A binder for this site on a RidA family protein from Actinomycetes has to satisfy two kinds of chemistry at once. An exposed strand edge offers backbone hydrogen bonds, while the adjoining sheet face mixes nonpolar side chains with charged and polar ones that are costly to bury without a partner. All structures and outcomes here are computed predictions, not laboratory measurements.

Target sequence: MIQSISGQTAMSKEGKHEHNGDVAAQLALSIDNIEAVLAEAGMSLSNLVRLNVYTTDVDLLFQHHGVLAGRLGAAGVSPTTTMLGVMRLAIPGQMVELEGTAVA

Starting binder, a 73-residue minibinder: SNPLITIVYEPKDENGKPLPPFASVRDYEEAAQREIERVYAAGGELTPETVGEIERRALAEYDRRARAAAAAQ

Computed backbone of the complex, before any changes:
Amino acid sequence: MIQSISGQTAMSKEGKHEHNGDVAAQLALSIDNIEAVLAEAGMSLSNLVRLNVYTTDVDLLFQHHGVLAGRLGAAGVSPTTTMLGVMRLAIPGQMVELEGTAVA
Amino acid sequence: SNPLITIVYEPKDENGKPLPPFASVRDYEEAAQREIERVYAAGGELTPETVGEIERRALAEYDRRARAAAAAQ
């Protein structure tokens, strides 16, 4: 089974973007949302083969990469991870967006 | 570079100035995903090495198109 994961961001269950100005918190919630999508498909972070990290500030994201490293490390997975610096993301206050591919 | 971050793409010109947006990065995303799905359907390996090669090629093509579009403006 192969699962594409459309871009996930720091959206609450109510559909509101959270944690404006806080890239670490946005990254953490974006990873939670990746997990939720994978769980709907019967998968987990351990199934990731590809992960893309879109950010409006590459240097700041690197300062907080430990959030991602901790979650992937706990899952025992090393997907091909690409960080892409972009000028803007779709939601006001959005600093990070994750997309990826999982295989089971 | 960070051991967990395999590839970094931050499009800048020769002077370190950000390249203007060239359409959505969606074209790169779709191209990479299509190739991964093609390899999977053919029973091919999806390892860090093979997925990394797919990513690098898709990004290089996107970057080439982005720079060509910037030069045309």

The starting binder lays a strand along target T81 to G85 and rests two helices on the sheet around target R50 and Y54. Each round is built on, and compared with, the best design so far, called the reference.

Round 1 makes P3->S in the binder's N-terminal loop, where the proline has no stable contact with the target. The predicted effect on binding is neutral, and the reference stands. Serine also makes no stable contact, which probably explains the tolerance, although binder E29 and E55 lose their packing against target E99 and T80, respectively.

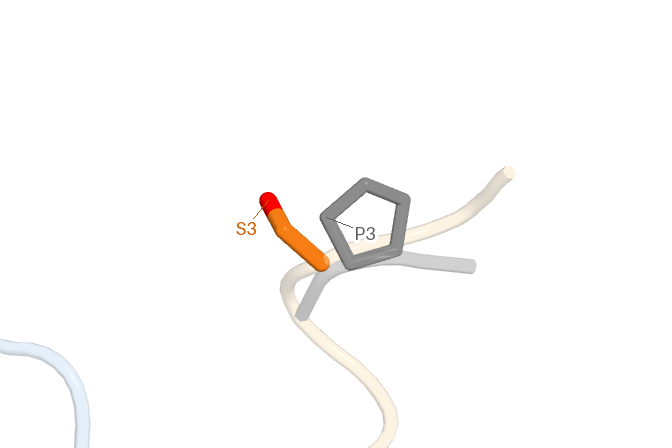
P3->S, with no target residue near enough to draw; close-ups show the old side chain in gray, the new one in orange and target residues in blue. Each close-up shows one of several predicted models, with close polar atoms joined by dashes; only those that persist from model to model count as bonds in the text.

Round 2 combines two loop substitutions, K12->Q and P21->G. Binder K12 has no lasting target contact, while P21 rests against target M87. The variant is predicted to lose much of its affinity and is dropped. No reliable pose emerges. Glycine may give up the M87 contact and loosen the loop, but the two changes are not separated.

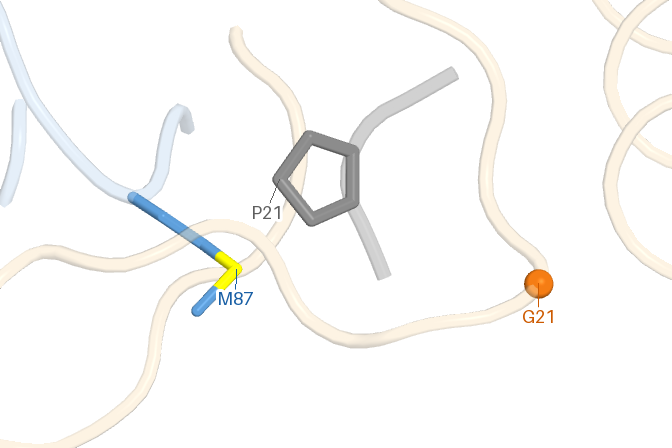
P21->G beside target M87, with the variant overlaid on the reference pose.

Round 3 changes the binder by P11->L and Q33->Y. Loop residue P11 only grazes target G85, while Q33, in the first helix, lies against target S4 and hydrogen-bonds to T101. A large impairment of binding is predicted, and the pair is discarded. The model cannot place the variant with confidence. A bulky ring may fit poorly in the glutamine's polar niche, or the loop may need its proline.

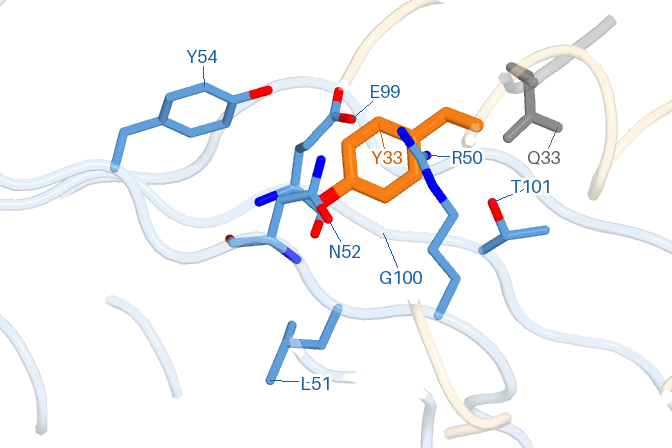
Q33->Y overlaid on the reference pose, near target R50, N52, Y54, E99 and T101.

Round 4 tests I5->M just before the binder strand, where isoleucine contacts target F62 and M83. For this binder, the substitution is predicted to be binding-neutral, and it is not kept. Methionine retains those contacts and reaches target T81, while binder E55 stops packing against target T80. One nonpolar side chain appears to stand in adequately for another.

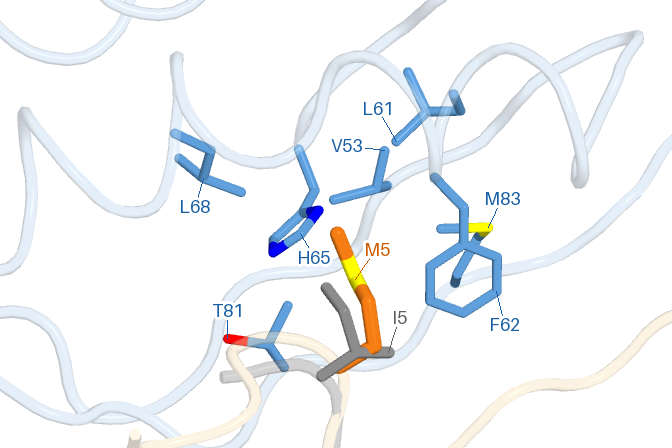
I5->M among target F62, H65, T81 and M83.

Round 5 makes Y9->Q in the binder strand. The tyrosine lies against target L84, and its backbone pairs with target M83 and G85. The predicted effect is strongly favorable, and the variant becomes the reference.

Glutamine rests on target G85 and hydrogen-bonds to its backbone, and the pose shifts. Binder T6 and V8 now form backbone hydrogen bonds with target M83, binder I7 meets target V58, and binder N2 leaves target F62 and H65. Removing the ring probably lets the strand settle into a better register, so the benefit may extend well beyond the glutamine's own contacts.

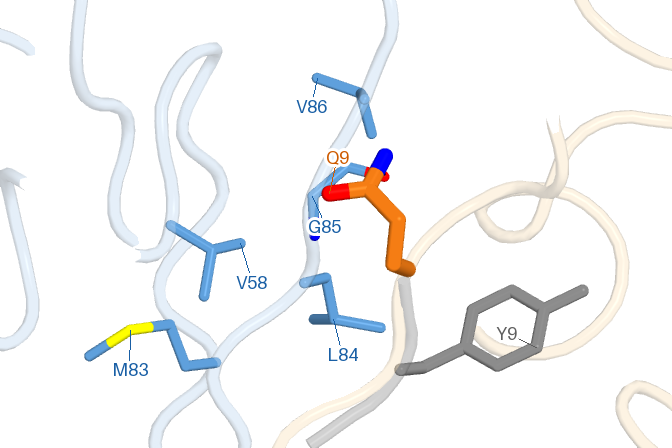
Y9->Q with target V58 and M83 to V86.

Round 6 introduces V25->P in the first helix, where the valine now sits against target L84. The variant is expected to lose affinity sharply and is set aside. It has no dependable pose. Proline lacks a backbone NH and restricts the chain, so it may distort the helix as well as disturb the nonpolar contact.

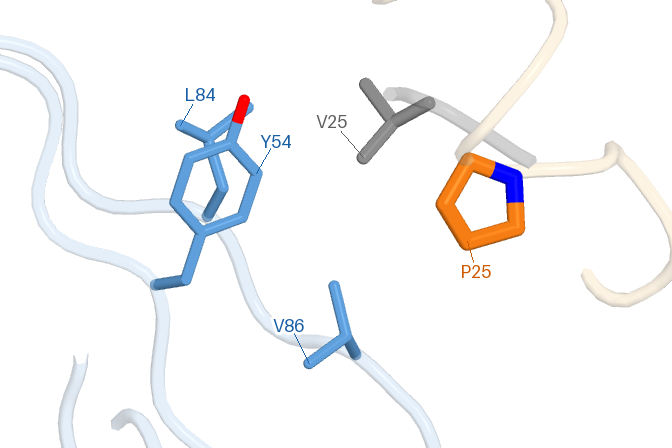
V25->P overlaid on the reference pose, near target Y54, L84 and V86.

Round 7 changes the binder by K17->I, at a loop position that only brushes target M87. No net effect on binding is predicted, and the reference is unchanged. Isoleucine finds no stable contact, so its nonpolar surface apparently goes unused. Elsewhere, binder Q33 and E37 lose hydrogen bonds to target S4, and binder L46 leaves target I2, without evident cost.

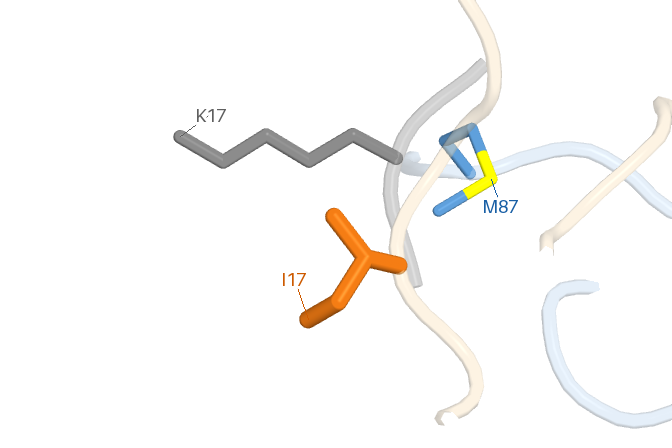
K17->I near target M87.

Round 8 applies K12->Q and P21->G to the current reference. In this pose, binder K12 lies against target M87, and P21 has no persistent contact. For this binder, the pair is predicted to help binding, and it is carried forward in a new reference.

Glutamine keeps the M87 contact, glycine makes none, and binder L59 loses its packing against target T82. These contacts do not explain the gain, and neither substitution can be credited alone. The contrast with round 2 suggests that P21 became dispensable once the shifted pose took it off target M87.

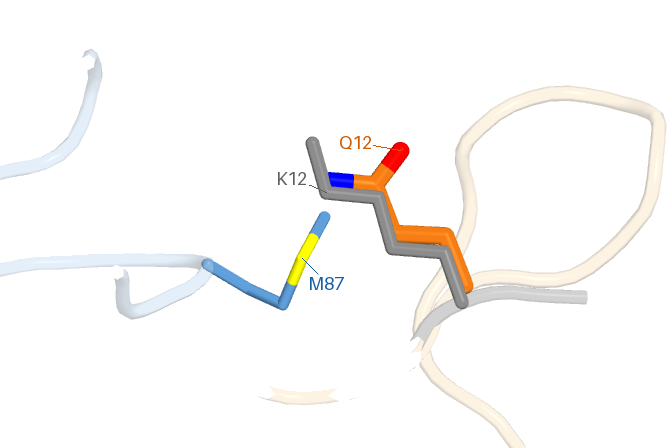
K12->Q beside target M87.

Round 9 makes E55->W in the second helix, where glutamate forms a salt bridge with target R50 and a hydrogen bond to target T82. The predicted effect is strongly unfavorable, and the substitution is rejected. Tryptophan lies against target R50 and N52 but replaces neither polar interaction. Binder E29 gains a hydrogen bond to target Y54 while losing its own salt bridge to R50 and its hydrogen bond to N52, and binder I5 leaves target T81. The likely cost is an arginine covered by the binder but deprived of its countercharges.

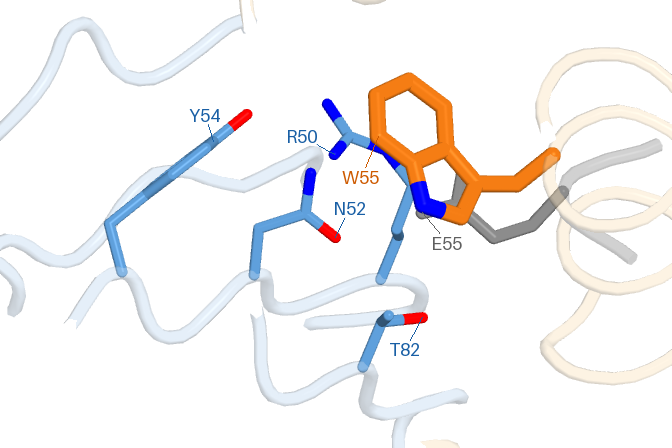
E55->W with target R50, N52, Y54 and T82.

Round 10 pairs I7->M with I36->V. Binder I7, in the strand, contacts target V58, and I36, in the first helix, rests on target R50. The variant is predicted to bind far more weakly and is not retained. No convincing pose is found. Methionine gives up the β-branching that suits a strand, and valine shortens the cover over the arginine; either could be responsible.

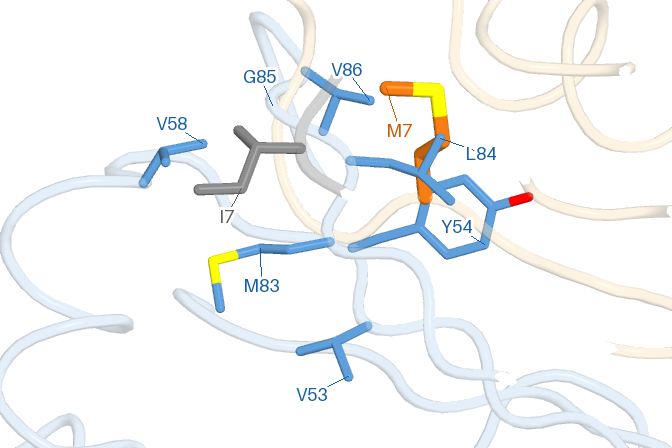
I7->M overlaid on the reference pose, near target Y54, V58 and M83 to V86.

Round 11 changes the binder by V51->Q in the second helix, where valine nestles against target V49, R50 and T80. The prediction is a severe impairment of binding, so the reference stands. The model yields no trustworthy pose. A longer, polar side chain probably fits badly in a space suited to a compact nonpolar one.

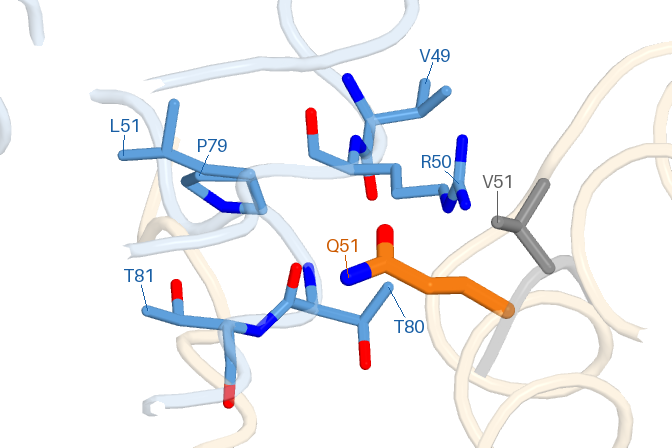
V51->Q overlaid on the reference pose, near target V49, R50 and T80.

Round 12 combines I5->V and I36->Q. Binder I5 now touches target T81 and M83, and I36 lies on target R50. For this binder, the pair is predicted to hinder binding greatly, and it is dropped. The pose is left uncertain. Shortening one side chain and making the other polar could both weaken packing. Rounds 10 and 12 cast suspicion on changing I36, but neither isolates it.

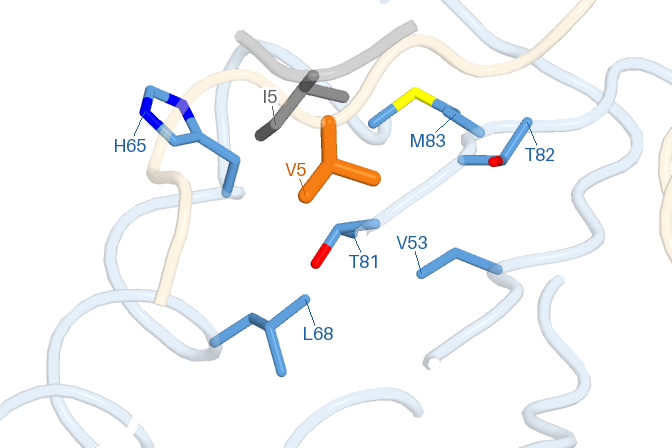
I5->V overlaid on the reference pose, near target H65, L68, T81 and M83.

Round 13 makes L4->Q and V51->I. Binder L4, in the N-terminal loop, makes only glancing contact with target T81, while V51 sits against target V49, R50 and T80. The predicted effect is markedly unfavorable, and neither change is kept.

Glutamine remains marginal, and isoleucine keeps V49 and R50 but loses T80. Binder E29 trades its contacts with target N52 and L84 for packing on Y54, binder V8 and Y28 meet target L84, and binder P48 leaves target P79. Together with round 11, this suggests little spare room at position 51, although L4->Q may contribute.

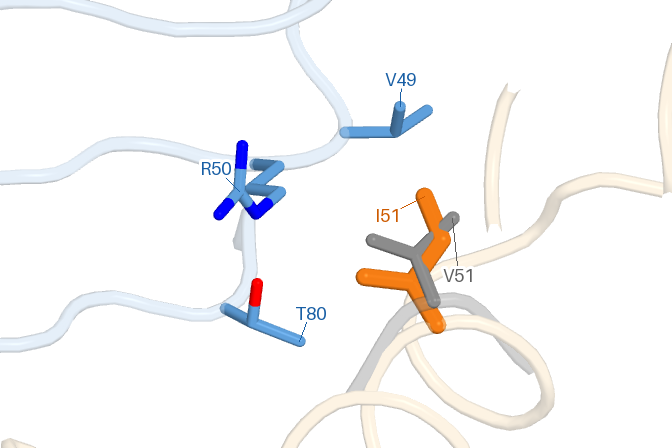
V51->I with target V49, R50 and T80.

Round 14 introduces E10->A and Q33->E. Binder E10, just past the strand, pairs its backbone with target G85, lies against V86 and hydrogen-bonds to the backbone of M87. Binder Q33 hydrogen-bonds to target S4, R50 and T101. The variant is expected to lose a great deal of affinity and is discarded. It cannot be docked with confidence. Alanine trims a side chain that reaches the target loop, while glutamate at position 33 loses the amide's hydrogen-bond donor and adds negative charge near target E99. Their shares of the loss are unknown.

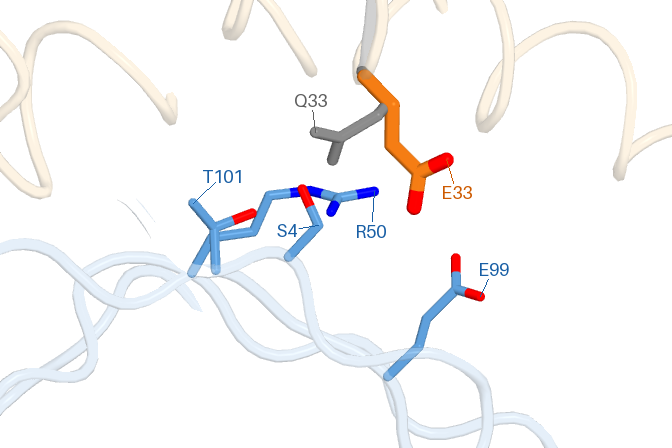
Q33->E with target S4, R50, E99 and T101.

Round 15 changes the binder by R26->L and T47->V. Binder R26, in the first helix, lies against target Y54 and forms a salt bridge with E97, while loop residue T47 scarcely reaches target V49. A large loss of binding is predicted, and the pair is not adopted. Leucine keeps the Y54 contact without the salt bridge, and valine makes no stable contact. Binder V51 also leaves target T80, and binder E55 loses its hydrogen bond to target T82. The missing charge pair is a plausible cause, but T47->V may also unsettle the start of the second helix.

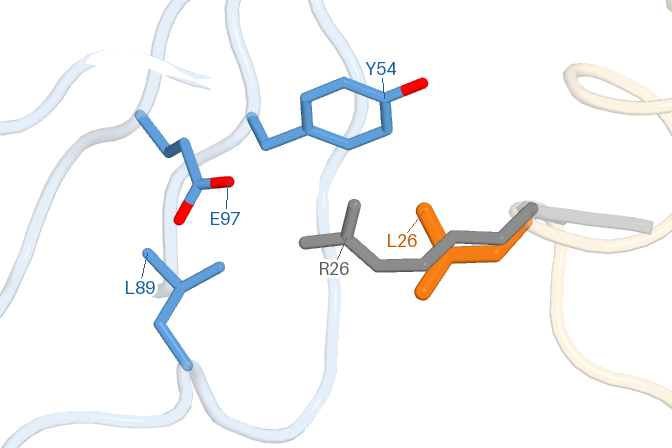
R26->L with target Y54, L89 and E97.

Round 16 tests P48->S at the start of the second helix, where proline contacts target V49, S78 and P79. For this binder, the substitution is predicted to leave binding about the same, and it is not kept. Serine retains V49 and P79 and hydrogen-bonds to the backbone of S78, apparently an even exchange.

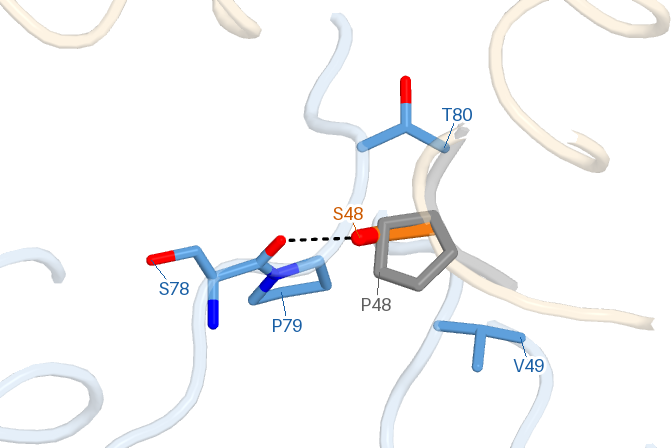
P48->S with target V49, S78, P79 and T80.

The best design overall is the round 8 reference, which carries Y9->Q, K12->Q and P21->G. It is predicted to bind far better than the starting binder, with a confidently modelled interface.

Final binder: SNPLITIVQEPQDENGKPLPGFASVRDYEEAAQREIERVYAAGGELTPETVGEIERRALAEYDRRARAAAAAQ

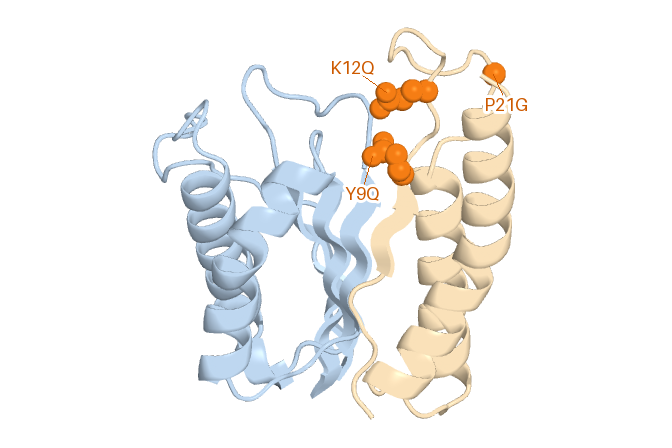
The final complex, with the target in pale blue, the binder in pale orange and the side chains that differ from the start as orange spheres.

For this target, the predictions favor a binder strand whose backbone, at T6, V8 and E10, pairs with target T81, M83 and G85. They prefer glutamine to tyrosine at binder position 9. Nonpolar side chains accompany this pairing: binder I5 on target M83, I7 on V58 and V25 on L84. On the sheet face, they favor acidic partners for target R50 at binder positions 29 and 55, with a compact valine beside it at 51. Less certainly, since the evidence comes from paired substitutions, they favor isoleucine at 36, a neutral amide at 33 and arginine at 26 opposite target E97.

The changes to avoid are an aromatic ring in place of the glutamate at 55, proline at 25 and a longer side chain at 51. Binder positions 3, 17 and 48 tolerate the substitutions tried, without predicted gain. Loop changes at 12 and 21 are favored only in the shifted pose, so they need to be judged afresh whenever the strand register moves.